# Fitting antibody loops to an acidic face of YceD

How do you grip a protein surface crowded with carboxylates? Charged and polar groups pay a price for leaving water, and a binder must repay it with well-placed partners or close nonpolar packing. Our site poses that problem on the strands and loops of YceD, the large ribosomal RNA subunit accumulation protein from Pseudomonadota.

Here is the target: MKHEFVARHLPIAAFASAEADLVGDERLARFERLLEETHGLGAETLVSYAAQGAMQTDAAGVDEPWMHLKAEAVLPLTCQRCLGPVDVPVSFERDFRFVATEALAEVEDEESEEDVLVLSKSFNLLELIEDELLMTLPAAPKHDTCPQAVKLQVADPGFEDAPEEKPNPFAVLEQLKKAPK

And here is our starting antibody Fv: VH: QVQLQESGPGLVKPSETLSLTCTVSGGFMFGFYWSWIRQPPGKGLEWIGYINYKGKTNYNPSLKSRVTISVDTAKNQFSLNLNSVTAADTAVYYCAREKIIRLKRSGYSLFIQVWGQGTPVTVSS VL: DIVMTQSPLSLPVTPGEPASMSCRSSQSLQNSDGINLLDWYLQKPGQSPQLLIYLASKRFSGVSDRFSGSGSGTNFTLKISRVEAEDVGVYYCMQNLNGLLTFGPGTKVDIK

This is the structural model for those sequences.
């Protein structure tokens, strides 16, 4: 069966049975929790993702949907040294297996290499992508070499503001030329 | 429908390396194991080995010292190299897709779900 | 190494009648859950093999219910309730215990 699958309402069992893929881009603005981490910067930056489905079975003959998911973005986070923006590449690539109940998911997730989630007829893939990318954020983002000097408190405070010489996050992404569909 | 097609030379000289490639169409490498099986003329089936989409391999112990299986997920292909061949390696070579069966206690089993058409290989001077 | 044997090696059949063949292993094919890791394949003349039965008794999708598998441990049976002309070929059992796969020598089914 040929489908046009939609990331916000992904019918996981059908996706896995079709052995389908779903490749897309989504603006950072659609990921509210990620946008909070960038303090509103990079709203038009693209988060690129790709999902592939496969249907497996258990020994009782019960269908087990699987999904391979990867996503990547370059996020303008705050450098913890100079407090200016720093472009941080983030990505993940993970396997998921879907089971019928929350109780099964909790037990089996602890014993599996893959993540175990509850099967949904209308799965929000974008929400999963956001959850996984948030888990990849560095605790203390920093430039390798800050582009701006921080004025130390030996002189009068407030005379030299932080420079506005930060890279434009959208320009960096456009140079990479890549939002796959 | 997933389809598998073997390709490679049909004639290989003794002591050389047999190299075959399987091209997968209508599906992806994810979630499956990918195997090579051979059948000498007039004889039965012999499993050579498999590789999964992450690159994990397992080989028939009788062939393990001479066999390498590799996967290229970007090309949707997997390959067989069999070193130091002799006339005993003359056979039809099949590539195949193996499906996972999850077992109740940790672990899994496999069955061969999809077979390629097979490609004859002769080892001769 | 697990040794697989099949009997008979040659099985002449008459269309419309039942047929039966066996597969034996040198050690138990049961895993710790009691599941028998034994499959059956058919290779029709001039074709690639095809799966009939997995886990000793489960029919693969699209396989006729004329085929049934049974057995446990070291002794397994494949039955055809009513043989048809299209059932001609070589039937292989295969063990898949411990991630190593071993085929039996095959039972060749032919019309009398």
């Amino acid at each position: 069966m040929k489908h046009e699958f939609v990331a916000r309402h992904l019918p996981i069992a059908a996706f896995a049975s079709a052995e389908a893929d779903l490749v897309g881009d989504e603006r950072l603005a659609r990921f509210e929790r990620l946008l909070e981490e960038t303090h509103g910067l990079g709203a038009e930056t693209l988060v690129s993702y790709a999902a592939q489905g496969a249907m497996q079975t258990d020994a009782a003959g019960v269908d087990e949907p699987w999904m391979h998911l990867k996503a990547e973005a370059v996020l303008p986070l705050t450098c913890q040294r100079c407090l200016g923006p720093v472009d941080v590449p983030v990505s993940f690539e993970r396997d998921f297996r879907f089971v019928a109940t929350e109780a099964l998911a909790e037990v089996e997730d602890e014993e599996s290499e893959e993540d175990v989630l509850v099967l949904s007829k209308s799965f929000n893939l974008l929400e999963l992508i956001e959850d996984e990318l948030l888990m990849t954020l560095p605790a203390a983002p920093k430039h390798d070499t800050c582009p701006q000097a921080v004025k130390l408190q030996v002189a009068d405070p407030g005379f030299e503001d932080a420079p506005e010489e930060k890279p434009n996050p959208f320009a960096v992404l456009e140079q990479l030329k890549k939002a796959p569909k | 429908q997933v389809q598998l097609q073997e390709s490679g030379p049909g004639l290989v000289k003794p002591s050389e390396t047999l190299s075959l490639t399987c091209t997968v169409s209508g599906g992806f490498m994810f979630g499956f194991y990918w195997s090579w099986i051979r059948q000498p003329p007039g004889k039965g089936l012999e499993w050579i080995g498999y590789i999964n989409y992450k690159g994990k391999t397992n080989y028939n112990p009788s062939l393990k010292s001479r066999v390498t299986i590799s996967v290229d997920t970007a090309k949707n292909q997997f390959s067989l190299n069999l070193n130091s061949v002799t006339a005993a390696d003359t056979a039809v070579y099949y590539c195949a897709r193996e499906k996972i069966i999850r077992l109740k206690r940790s672990g899994y089993s496999l069955f061969i779900q999809v077979w390629g058409q097979g490609t004859p290989v002769t080892v001769s001077s | 190494d697990i040794v697989m044997t099949q009997s008979p090696l040659s099985l002449p059949v008459t269309p419309g009648e039942p047929a039966s063949m066996s597969c034996r292993s040198s050690q138990s094919l049961q895993n710790s859950d009691g599941i028998n890791l034994l499959d059956w394949y058919l290779q029709k003349p001039g074709q690639s093999p095809q799966l009939l039965i997995y886990l000793a008794s489960k029919r693969f999708s699209g396989v006729s219910d004329r085929f049934s598998g049974s057995g446990s441990g070291t002794n397994f049976t494949l039955k055809i309730s009513r043989v048809e002309a299209e059932d001609v070929g070589v039937y292989y059992c295969m063990q898949n215990l411990n991630g190593l796969l071993t085929f039996g020598p095959g039972t060749k089914v032919d019309i009398k």

HC and LC mark the binder's heavy and light chains, each numbered sequentially rather than by an antibody scheme. Every structure and binding outcome we discuss is computed, and none is measured.

## 1. HC K99V and LC L55V

The candidate bearing HC K99V and LC L55V is predicted to bind far worse than the starting design, our current lead. HC Lys99 in CDR-H3 lies against target Gln56, and LC Leu55 in CDR-L2 against Ala59. Shorter valines may fail to reach, but no reliable complex emerges to show us.

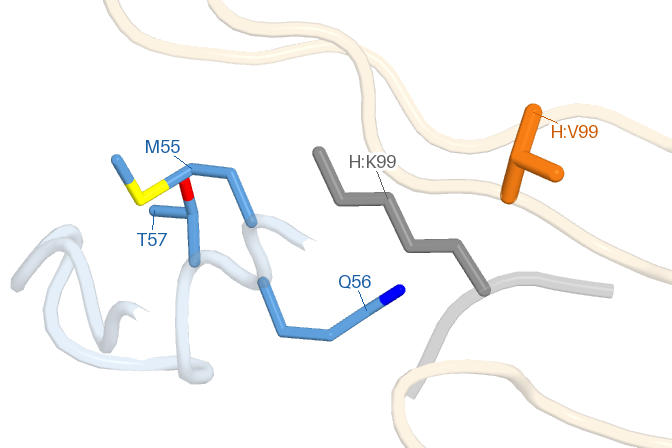
HC K99V near target Met55, Gln56 and Thr57, with the old side chain gray, the new one orange and the target blue. These views use one predicted model apiece and draw its polar contacts as dashes; a bond that most other predictions lack is treated as absent in the text.

## 2. HC F32A and HC R97L

For HC F32A with HC R97L, the predicted verdict is strongly affinity-reducing. HC Phe32 in CDR-H1 covers target Glu19 and Ala54, while HC Arg97 forms a salt bridge with Glu19. The binding mode becomes uncertain, plausibly because that carboxylate loses both its aromatic neighbor and its countercharge.

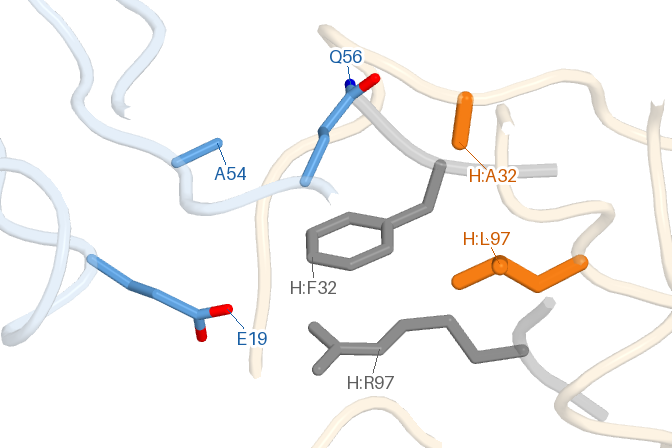
HC F32A and R97L beside target Glu19, Ala54 and Gln56.

## 3. HC F30Y

With HC F30Y, computed affinity falls sharply. HC Phe30 in CDR-H1 nestles against target Gln52, Gly53, Ala54, Trp66, Met67 and His68. Add just a hydroxyl and we lose any dependable placement, which suggests little room here, or no partner for a buried polar group.

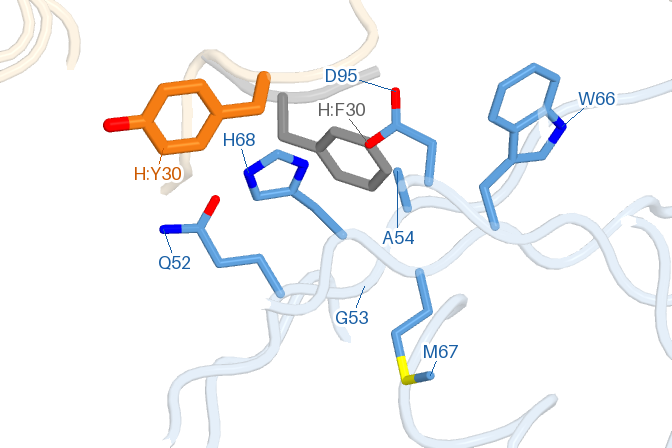
HC F30Y, overlaid on the earlier pose, near target Gln52, Trp66 and His68.

## 4. HC F28L and HC F30L

Pairing HC F28L with HC F30L greatly weakens predicted binding. HC Phe28, also in CDR-H1, rests on target Asp21 and Gln52, next to the HC Phe30 patch. Leucine stays hydrophobic but lacks a flat face. Without a trustworthy structure, we cannot divide the blame.

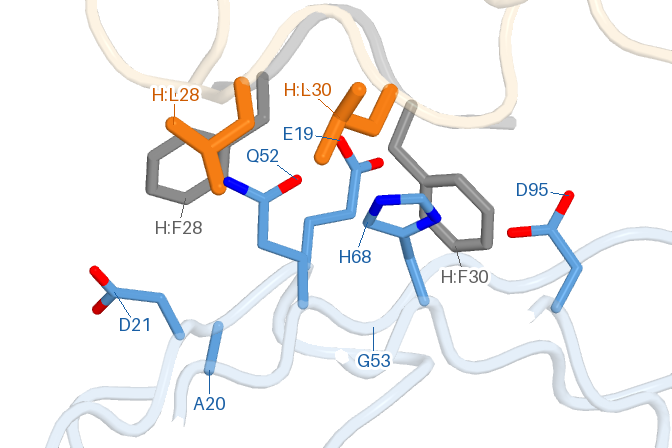
HC F28L and F30L, overlaid on the earlier pose, near target Asp21, Gln52 and His68.

## 5. HC F28N and LC K58L

The binder carrying HC F28N and LC K58L is expected to hold the target better than the current lead, and replaces it. HC Asn28 trades ring packing for hydrogen bonds to target Asp21 and the Glu19 backbone, a sensible match for an amide. LC Leu58 in CDR-L2, like the lysine before it, only grazes the Ala59 loop.

Elsewhere, HC Lys99 gains a salt bridge to target Asp63, while CDR-H3 loses packing on Asp58 and a backbone hydrogen bond to Gln56. Either mutation could be responsible for the gain.

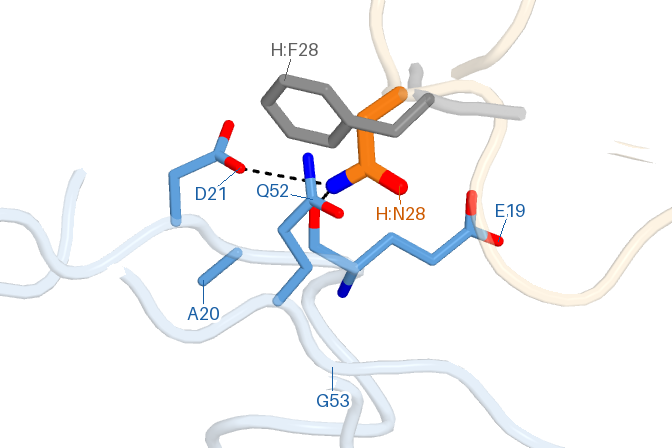
HC F28N near target Glu19, Asp21 and Gln52.

## 6. HC N28Y and LC Y54L

We can class HC N28Y with LC Y54L as heavily affinity-reducing in the prediction. The first removes the amide bonded to target Glu19 and Asp21. The second removes a framework ring that brushes Thr57 and Gly61 and may support nearby loops. No clear pose remains to distinguish these explanations.

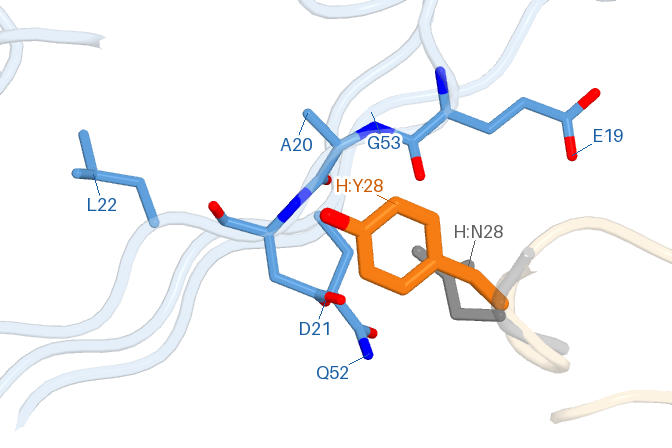
HC N28Y, overlaid on the earlier pose, near target Glu19, Asp21 and Gln52.

## 7. HC F30W and LC L58Y

With HC F30W and LC L58Y, modelled affinity drops steeply. Both add bulk, one against the target's Trp66 and His68 patch, the other at the fringe near Ala59. The complex is unresolved and the cause ambiguous, though every replacement of HC Phe30 so far is consistent with a demanding fit.

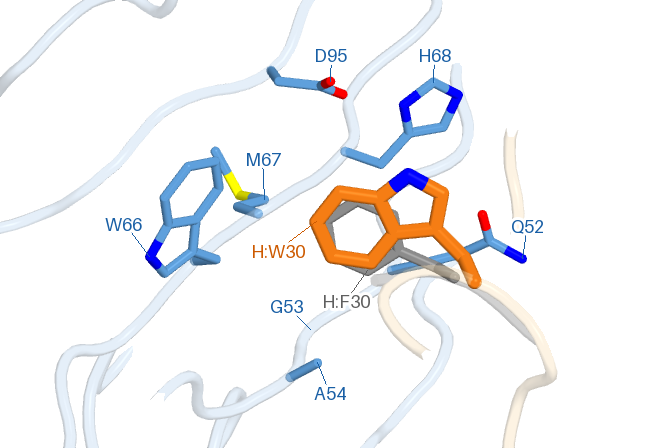
HC F30W near target Gln52, Trp66 and His68.

## 8. HC G31L

HC G31L, in CDR-H1, greatly strengthens predicted binding and gives us a new lead. HC Gly31 has no persistent contact at this stage. Leucine reaches target Ala54, Trp66, Met67, His68 and Asp95, and its backbone hydrogen-bonds to Gln56.

Notice that the pose shifts. HC Phe30 gives up Gly53, Ala54 and Trp66, while HC Tyr108 settles onto Trp66, LC Tyr54 onto Thr57, and HC Ile100 regains its backbone bond to Gln56. This mutation stands alone, so it earns the credit, probably for burying nonpolar surface and reseating the loops.

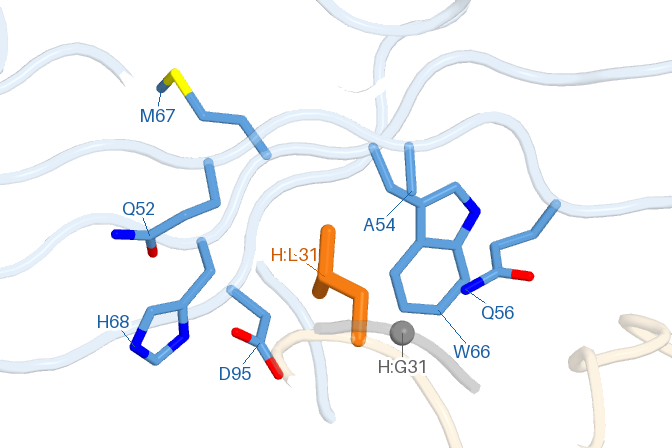
HC G31L among target Ala54, Gln56, Trp66, Met67, His68 and Asp95.

## 9. HC L31D and HC R102P

The candidate with HC L31D and HC R102P should, by computation, bind far worse than the current lead. Aspartate brings negative charge to a largely nonpolar patch beside target Asp95. HC Arg102 in CDR-H3 pairs with Glu64 and makes backbone hydrogen bonds with Thr57 and Ala59; proline has neither its charge nor its backbone NH. Either loss could explain why no convincing complex forms.

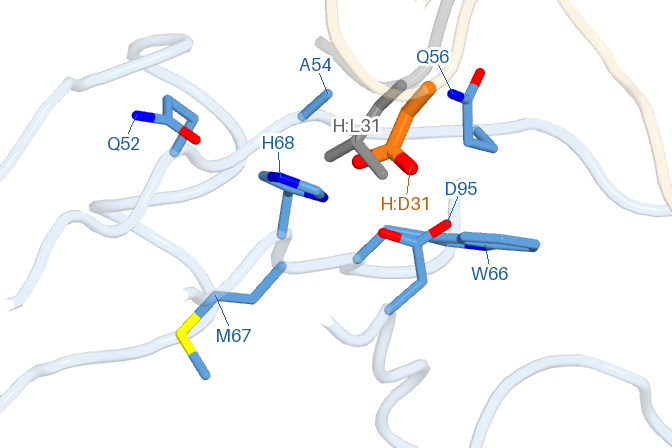
HC L31D, overlaid on the earlier pose, near target Trp66, His68 and Asp95.

## 10. HC N28F and HC S106D

For HC N28F with HC S106D, the computed call is affinity-enhancing, and we carry both forward. In the shifted pose, HC Asn28 has lost its hydrogen bonds and merely leans on target Gln52. Phenylalanine covers Glu19 as well, so the best residue here may depend on the pose.

HC position 106, in CDR-H3, makes no lasting contact before or after, and we cannot isolate its role. Meanwhile LC Ile35 reaches target Ala59, HC Phe32 leaves Glu19, LC Leu58 leaves Ala60, and the HC Lys99 bridge to Asp63 disappears.

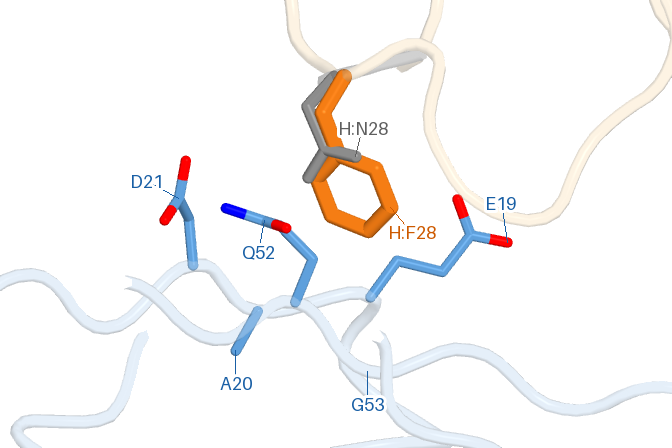
HC N28F near target Glu19, Asp21 and Gln52.

## 11. HC F32L

With HC F32L, expected affinity falls a long way. HC Phe32 sits on target Ala54, whereas leucine only skims Gln56. HC Leu31 also loses Gly53 and Ala54, and HC Phe28 slides from Glu19 to Asp21. New contacts elsewhere do not compensate, so I infer that the ring helps brace CDR-H1.

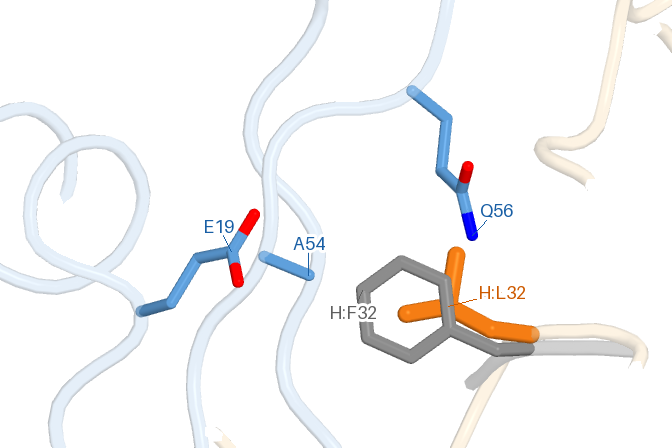
HC F32L beside target Glu19, Ala54 and Gln56.

## 12. HC F32Y and LC L55H

HC F32Y together with LC L55H severely weakens modelled binding. Each puts a polar group where a hydrocarbon side chain meets a target alanine, Ala54 and Ala59 respectively. Burying those groups may be costly, but we get no credible arrangement to inspect, and either mutation could be at fault.

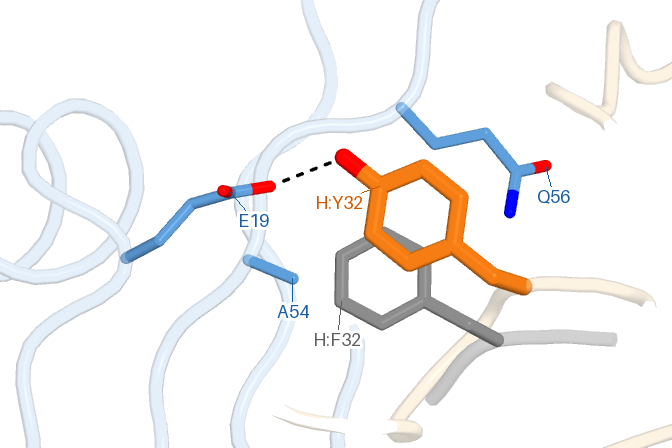
HC F32Y beside target Glu19, Ala54 and Gln56.

## 13. HC Y53R

The binder bearing HC Y53R is predicted to stick far less well than the current lead. HC Tyr53 in CDR-H2 lies against target His68 and hydrogen-bonds to Asp95. Arginine makes a salt bridge to Asp95 but abandons His68, and LC Ile35 loses Ala59. HC Lys54 already serves that aspartate, so extra charge probably cannot repay the lost ring.

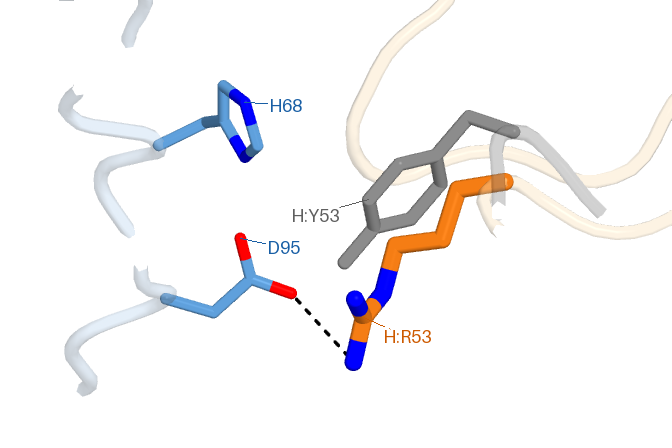
HC Y53R with target His68 and Asp95.

## 14. HC I101L and HC Y108N

HC I101L with HC Y108N comes out roughly affinity-neutral in the calculation, so the current lead stays. Within CDR-H3, HC Leu101 presses on target Thr57, which isoleucine only brushes. HC Asn108 loses the tyrosine's Trp66 packing and Glu114 hydrogen bond. HC Ile100 moves onto Trp66, and HC Lys99 exchanges its Met55 bond for Thr57 and Asp63. Gains and losses appear to balance.

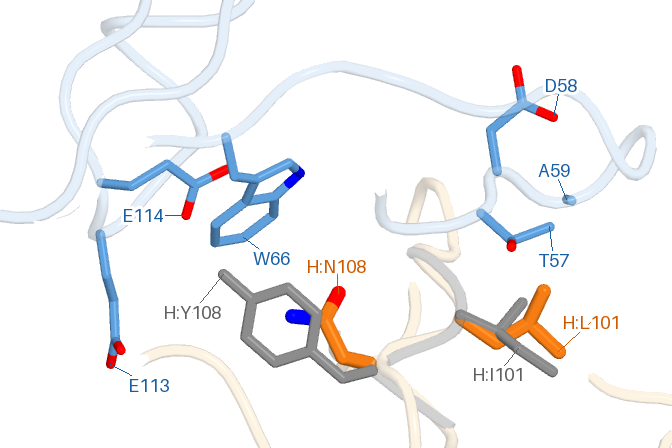
HC I101L and Y108N near target Thr57, Trp66 and Glu114.

## What this surface asks for

Our best design is candidate 10: VH: QVQLQESGPGLVKPSETLSLTCTVSGGFMFLFYWSWIRQPPGKGLEWIGYINYKGKTNYNPSLKSRVTISVDTAKNQFSLNLNSVTAADTAVYYCAREKIIRLKRDGYSLFIQVWGQGTPVTVSS VL: DIVMTQSPLSLPVTPGEPASMSCRSSQSLQNSDGINLLDWYLQKPGQSPQLLIYLASLRFSGVSDRFSGSGSGTNFTLKISRVEAEDVGVYYCMQNLNGLLTFGPGTKVDIK

It carries HC G31L, HC S106D and LC K58L, with HC position 28 back to phenylalanine. Its predicted binding is far better than the start's, and its interface is modelled with confidence.

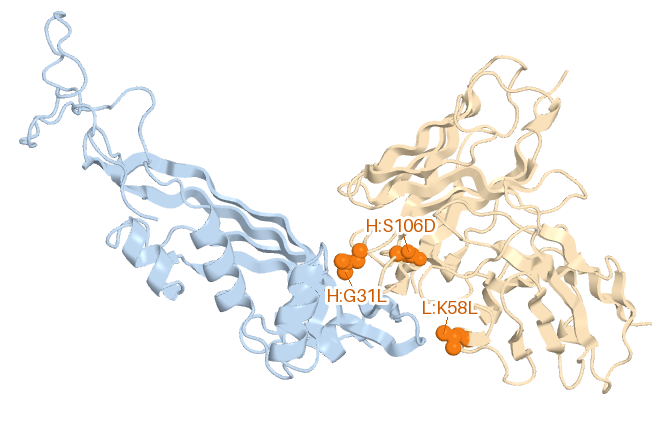
The final complex, target pale blue and binder pale orange, with side chains that differ from the start as orange spheres.

The predictions favor a hydrophobic CDR-H1. HC Leu31, the clearest gain, covers target Ala54, Trp66, Met67 and His68, flanked by phenylalanines at HC 30 and 32. HC 28 accepts asparagine or phenylalanine, depending on context, and HC 53 prefers a ring that meets His68 and bonds to Asp95.

Around that core, the favored design pairs HC Lys54 with target Asp95, HC Arg97 with Glu19 and HC Arg102 with Glu64. CDR-H3 hydrogen-bonds along Met55 to Ala59, and LC Leu55 covers Ala59. Support for these is less direct, since they are changed only in pairs or not at all.

The predictions argue against adding a hydroxyl to HC Phe30, shrinking HC Phe32 and, more tentatively, putting an acid at HC 31 or proline at HC 102. And acidic as this surface is, they disfavor trading a well-seated ring for another salt bridge.